# Side-chain changes in a minibinder against cryptic beta-D-galactosidase subunit beta

The target is cryptic beta-D-galactosidase subunit beta from Eubacteriales.

Target sequence: MIYANIKDAMRYQGIHPGLDIALKYVNDEFLSTLGRERVSIKGDDVYAFKVDLRTKSETETFFENHHEYIDIHVVLEGAERMDIEIPDKLKLYEEHPETDAYFFHGQGGQSVILTPGKFLVAFPEDAHKTCGMIEIPQKFIKAVYKIRL

Starting binder sequence: HIVTDKEVKEKLKEFIKILEKEKKDVEEYNIMLSLLENLLKDITLENMNIVIMKMYYFIMSVNFKKSTAIELEKAMDVLFDWYEQKKAQ

Structure prediction before any mutation:
Amino acid sequence: MIYANIKDAMRYQGIHPGLDIALKYVNDEFLSTLGRERVSIKGDDVYAFKVDLRTKSETETFFENHHEYIDIHVVLEGAERMDIEIPDKLKLYEEHPETDAYFFHGQGGQSVILTPGKFLVAFPEDAHKTCGMIEIPQKFIKAVYKIRL
Amino acid sequence: HIVTDKEVKEKLKEFIKILEKEKKDVEEYNIMLSLLENLLKDITLENMNIVIMKMYYFIMSVNFKKSTAIELEKAMDVLFDWYEQKKAQ
């Protein structure tokens, strides 16, 4: 995974061609244009959208990963706790290959707090819990970038 | 405001109708419809939590027109309010 300041997004060029493209759009100018509908950055291969959600206890969420996509997560308002773990340490309980989603039970790994000005890149090997609360359930707004491998 | 079981059922029925009318060959719709119909039959804290988390996945996985996204958000607000109220009891 990558956890960094948005201002340093271009530091992470050279990992994957689609990620290179997406990272150019990890900035305040582009983020200010996002709505609920997907915005195509490169056809169906690189796109982004914004969601308005509420946080929950990490015990009420579950780990997920994607085999065909890299994710970029950016919090625009509020805060989100994300927990990251290697899939081999978790228990797969549900598979949706048709929608590229895999769900896991488990604990642990590493926790990060996403606040405005930060981003997180999750690769397929980064199983992640999202929408984690800090102290109580709260509304937050996040952008998600999807990069097809 | 206190969200009642009746208000949850009414919102679920409304949202199910919207998804059925919008009907796409998109597997996420079938998964969500099944979850919503099952919740309608058996409203519990556990079932509500599962549906809320799957709605998070659903909103992130499907390219909605604006009007459908607004109705999904309204449904999520009702379910979330019910869930948090019941947890506090």

Every structure and outcome here comes from computer prediction, not from measurement.

## Helix 3 and the loop after it

What does M55E do in the binder's helix 3? It raises predicted affinity, and the mutant becomes the running best. Met55 has no steady target contact, and Glu55 only grazes target Lys56. Nearby, binder Asn49 gains a hydrogen bond to the backbone of target Thr59, and binder Ile52 and Met53 settle against target Glu60, though helix 4 loses salt bridges. A negative charge may suit the neighborhood of a lysine, but the benefit could be indirect.

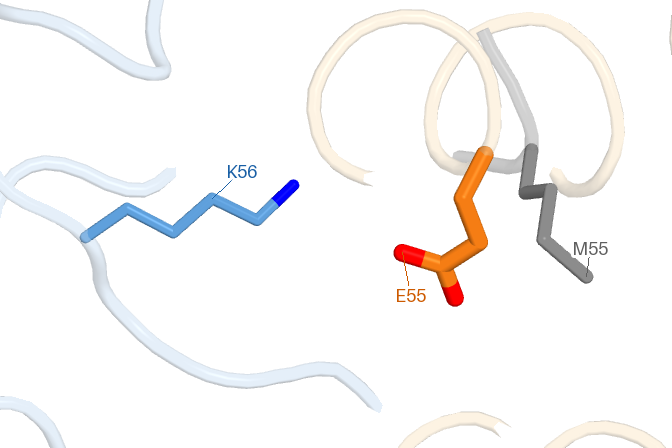
M55E beside target Lys56, with the old side chain in gray, the new in orange and target residues in blue. In every panel, a dashed line is a polar contact in that particular model; the description keeps to bonds found in a majority of the models.

What if the same position takes a large ring, E55W? The mutant comes out behind in the prediction, so Glu55 stays. Trp55 merely brushes target Leu53, and binder Asn49 loses its bond to target Thr59. The added bulk apparently finds little surface to cover.

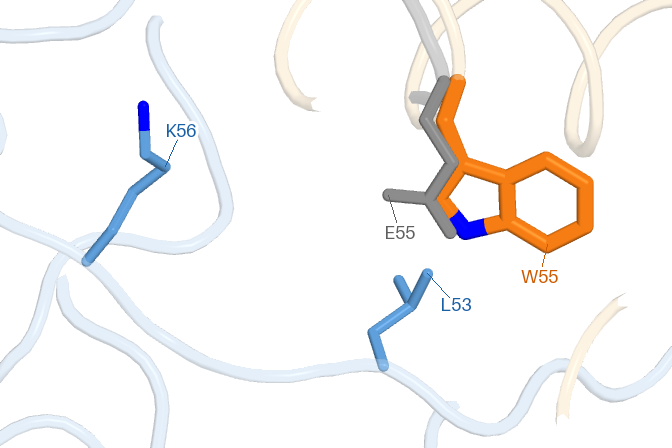
E55W with target Leu53 and Lys56.

How does the polar change M53Q fare? Predicted affinity falls. Binder Met53 rests against target Glu60 and Phe62. Gln53 keeps the Glu60 contact and hydrogen-bonds to the backbone of target Thr59, but leaves Phe62. The new bond probably fails to repay the loss of nonpolar packing.

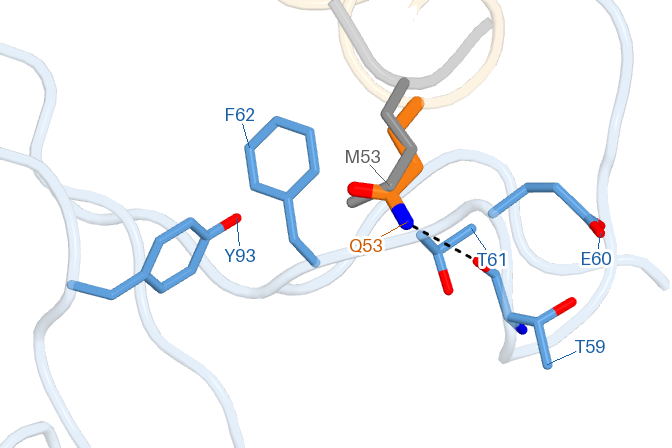
M53Q with target Thr59, Glu60, Thr61, Phe62 and Tyr93.

What does an added hydroxyl, F64Y, do in the binder's loop? The mutant underperforms badly in silico. Phe64 lies against target Arg36, whereas Tyr64 has no steady partner. Backbone hydrogen bonds from binder Ile59 and Val62 to target Arg36, and from binder Ser61 to target Arg38, also vanish, suggesting that the hydroxyl unsettles this whole stretch.

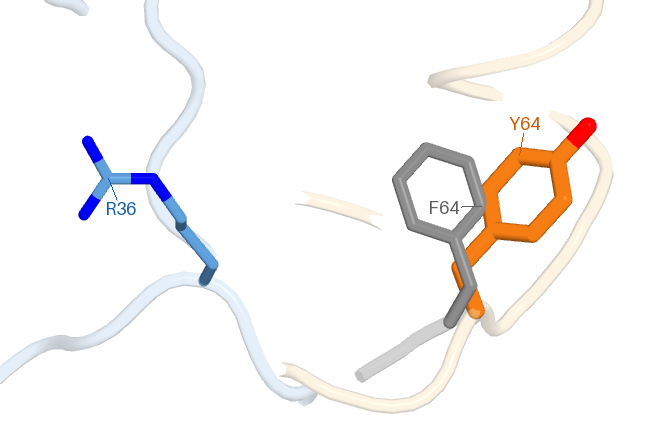
F64Y with target Arg36.

## The target's Glu94 to Thr99 stretch

Is one positive charge as good as another in K54R? Here predicted affinity falls. Both lysine and arginine form a salt bridge with target Glu94, so that pairing does not explain the result. The cost may lie elsewhere, as binder Glu28 parts from target Thr99 and binder Met53 from target Phe62.

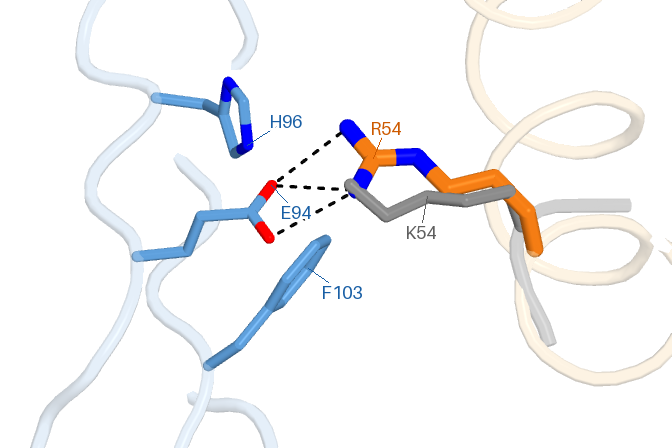
K54R with target Glu94, His96 and Phe103.

What happens when E27D shortens an acid in helix 2? The mutant comes out behind in the prediction. Binder Glu27 touches target Glu98 despite their shared charge, while Asp27 makes no lasting contact. The backbone bond from binder Ser61 to target Arg38 goes too. These losses may outweigh any relief from repulsion.

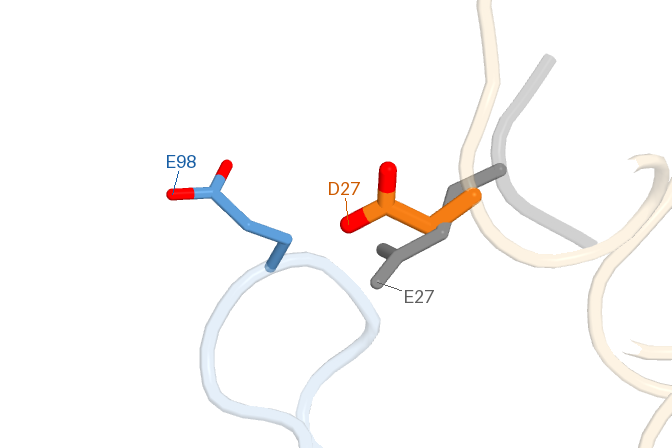
E27D with target Glu98.

## Around the target's Lys56 to Phe62 loop

How does a different nonpolar residue fare in M53I? Predicted affinity falls sharply. Binder Ile53 keeps none of methionine's contact with target Glu60 and Phe62, and the binder docks differently. Isoleucine is shorter and branches near the backbone, so shape seems to matter along with hydrophobicity.

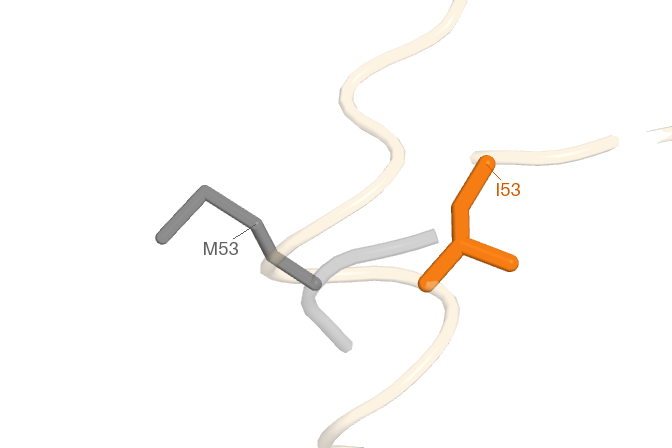
M53I, with the old binder laid onto the new pose and no target residue close enough to draw.

What follows from T44N in a binder loop together with Y83N in helix 4? The mutant comes out far behind in the prediction, with no reliable placement on the target. In the running best, Thr44 has no steady contact, while Tyr83 leans on target Glu60 and hydrogen-bonds to it. Losing the tyrosine is the likelier cause, though this mutant cannot separate the changes.

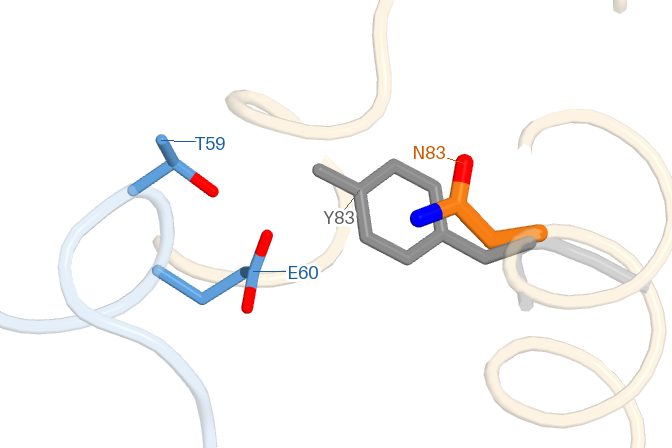
Y83N, laid onto the earlier design's pose, with target Thr59 and Glu60.

What does reversing a charge with E84R do? Predicted affinity falls steeply. Binder Glu84 sits near the like charge of target Glu60, so arginine looks attractive on paper, yet the mutant cannot be docked with confidence. The contacts do not explain why.

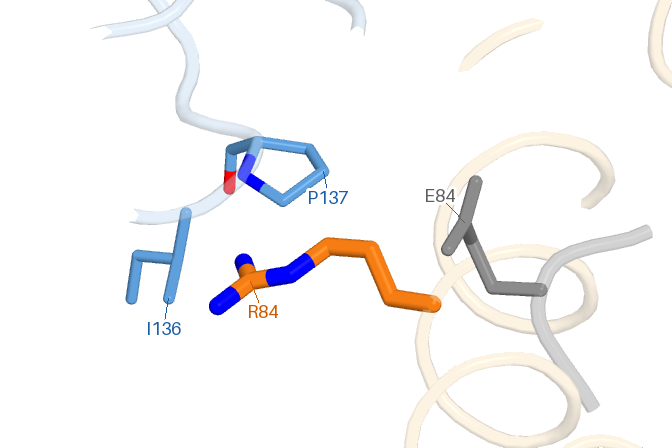
E84R with target Ile136 and Pro137.

How do the neighboring helix 3 changes I52Y and M53K fare? They underperform by a wide margin in silico. Binder Tyr52 keeps isoleucine's contacts with target Lys56 and Glu60 and also reaches target Arg54. Binder Lys53 touches target Glu60 without forming a salt bridge and loses target Phe62. Removing methionine plausibly contributes, but the bulkier Tyr52 may too.

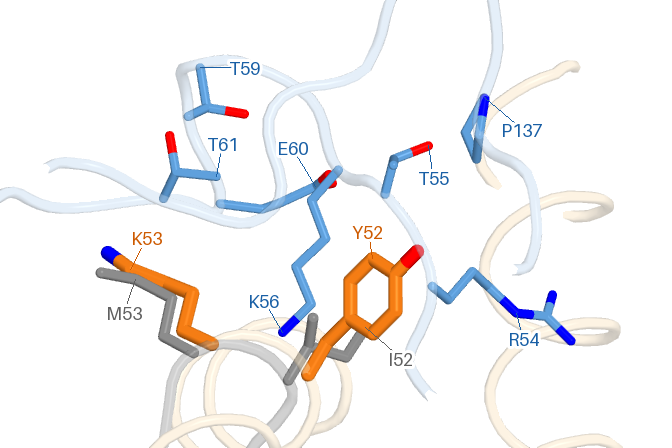
I52Y and M53K with target residues including Arg54, Lys56 and Glu60.

What about introducing amides with E27Q and I52N? The mutant lands far behind in the prediction. Binder Ile52 lies against target Lys56 and Glu60, but Asn52 holds no steady contact. The binder takes a different pose, in which its Gln27 leaves target Glu98 and grazes target Glu37. Either change could drive the shift.

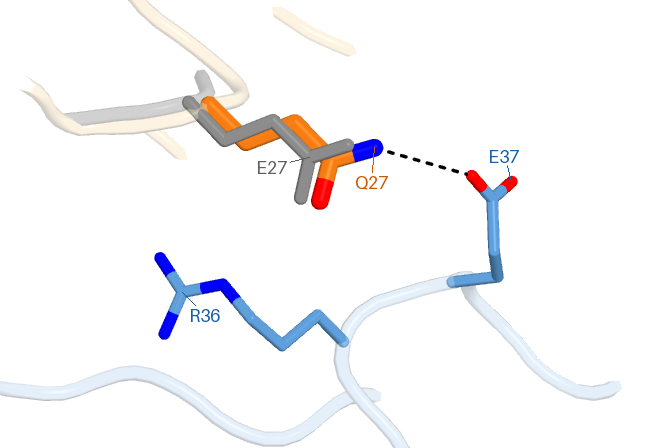
E27Q, with the old binder laid onto the new pose, near target Arg36 and Glu37.

Can a small nonpolar residue replace the ring in Y83V? No, predicted affinity falls a long way. Binder Val83 hardly reaches target Glu60 and has no hydroxyl to bond with it, and binder Asn49 loses its bond to target Thr59. This lone change suggests that tyrosine's reach, its hydroxyl or both are important.

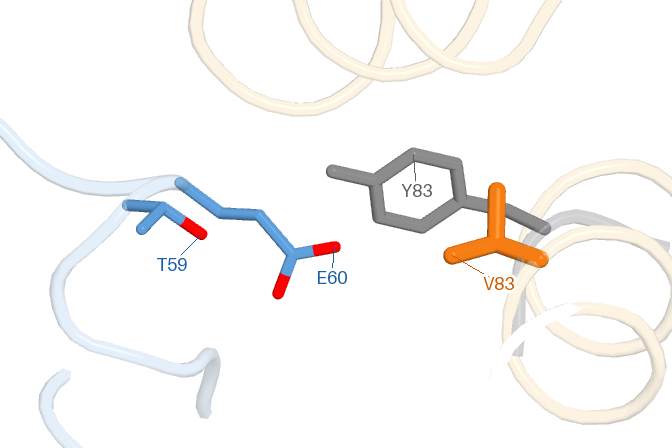
Y83V with target Thr59 and Glu60.

## The target's strands and flanking loops

What do M60E in helix 3 and F80Y in helix 4 do together? The mutant comes out ahead in the prediction, and both changes join M55E in the running best. Binder Met60 contacts target Phe49, Val51 and Val144. Its glutamate replacement keeps Phe49 and adds a salt bridge to target Lys146 and a backbone hydrogen bond to target Arg38, despite lying near target Glu64 and Asp71.

Binder Tyr80 retains phenylalanine's packing against target Arg54 and Pro137 while adding a hydrogen bond to the backbone of target Thr55. Both changes offer a plausible polar gain, and neither can be credited alone.

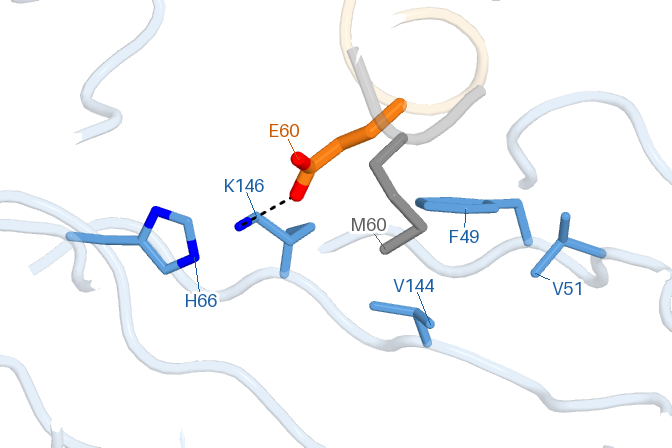
M60E with target Phe49, Val51, His66, Val144 and Lys146.

How does the pair F64L and Y83F compare? It underperforms the new running best in silico. Binder position 64 now only skims target Glu37, whether as phenylalanine or leucine. Binder Phe83 still rests on target Glu60 but cannot hydrogen-bond to it. The missing hydroxyl is a reasonable suspect, although Leu64 may share the cost.

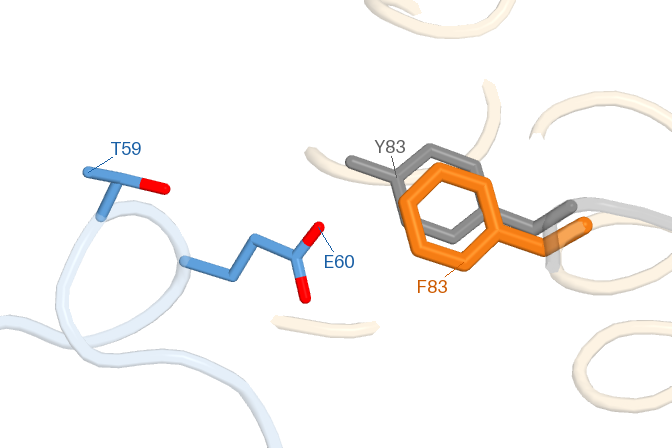
Y83F with target Thr59 and Glu60.

What comes of shortening side chains in helix 3 with M53N and I59V? Predicted affinity falls sharply. Binder Val59 keeps its contact with target Val51, and binder Asn53 still touches target Glu60 and Phe62, even bonding to the former's backbone. However, binder Asn49 loses its bond to target Thr59, and binder Ile52 leaves target Glu60. The contacts explain little of so large a drop, though it fits a preference for methionine at position 53.

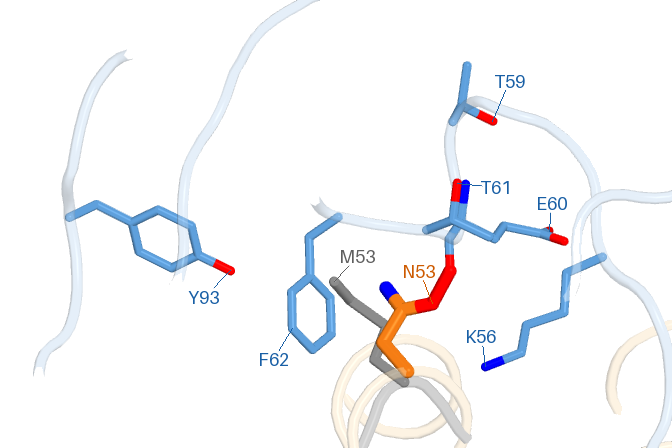
M53N with target residues including Thr59, Glu60 and Phe62.

What happens when I52N is paired with I70M in helix 4? The mutant comes out behind in the prediction. Binder Asn52 adds a hydrogen bond to target Lys56 but gives up target Glu60, while binder Met70 only brushes target Arg36, against which isoleucine sits snugly. Binder Asn49 again loses its bond to target Thr59. Poorer packing at either site may be responsible.

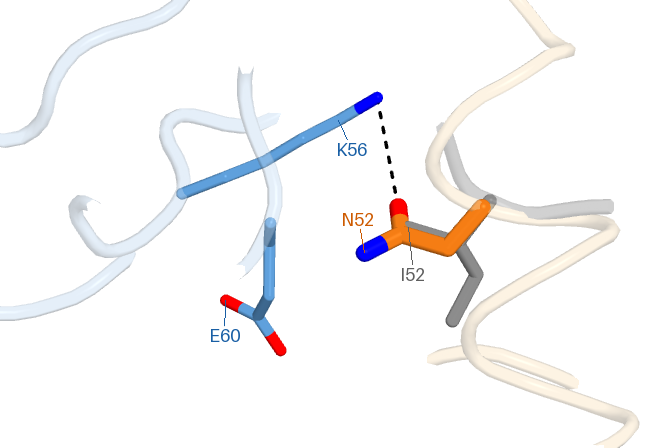
I52N with target Lys56 and Glu60.

## The whole interface

The overall best design carries M55E, M60E and F80Y. It comes out far ahead of the start in the prediction, with a confidently modelled interface.

Final binder sequence: HIVTDKEVKEKLKEFIKILEKEKKDVEEYNIMLSLLENLLKDITLENMNIVIMKEYYFIESVNFKKSTAIELEKAMDVLYDWYEQKKAQ

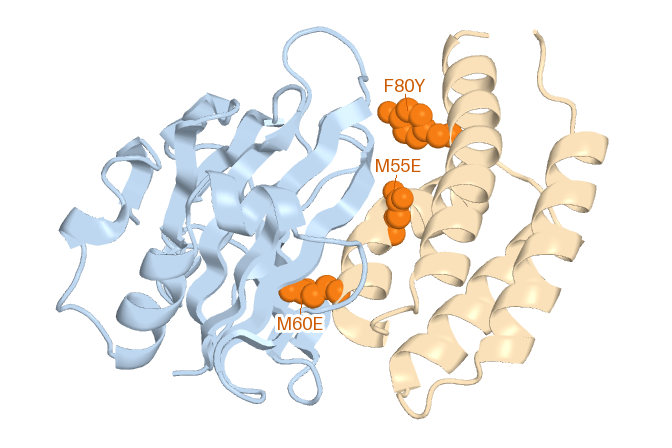
The final complex, with the target pale blue, the binder pale orange and the side chains changed by M55E, M60E and F80Y as orange spheres.

The predictions favor a binder that holds this target mainly through helices 3 and 4. At the target's Lys56 to Phe62 loop, they favor nonpolar Ile52, flexible and unbranched Met53, and the ring and hydroxyl of Tyr83 on the binder. They also prefer glutamate at binder position 55, and binder Glu60 and Tyr80 as a pair.

Binder Tyr56 and Tyr57 cover the target's strands, while binder Glu73, Asp77 and Asp81 form salt bridges with target Arg36, Arg54 or Lys139. No mutant tests these positions, so their value is inferred from contacts alone.

The predictions disfavor replacing binder Met53 or Tyr83, placing tryptophan at position 55 and reversing the charge at position 84. Even the mild-looking E27D, K54R and F64Y lower predicted affinity. Overall, they tend to favor new polar contacts only when the packing against the target's loops survives.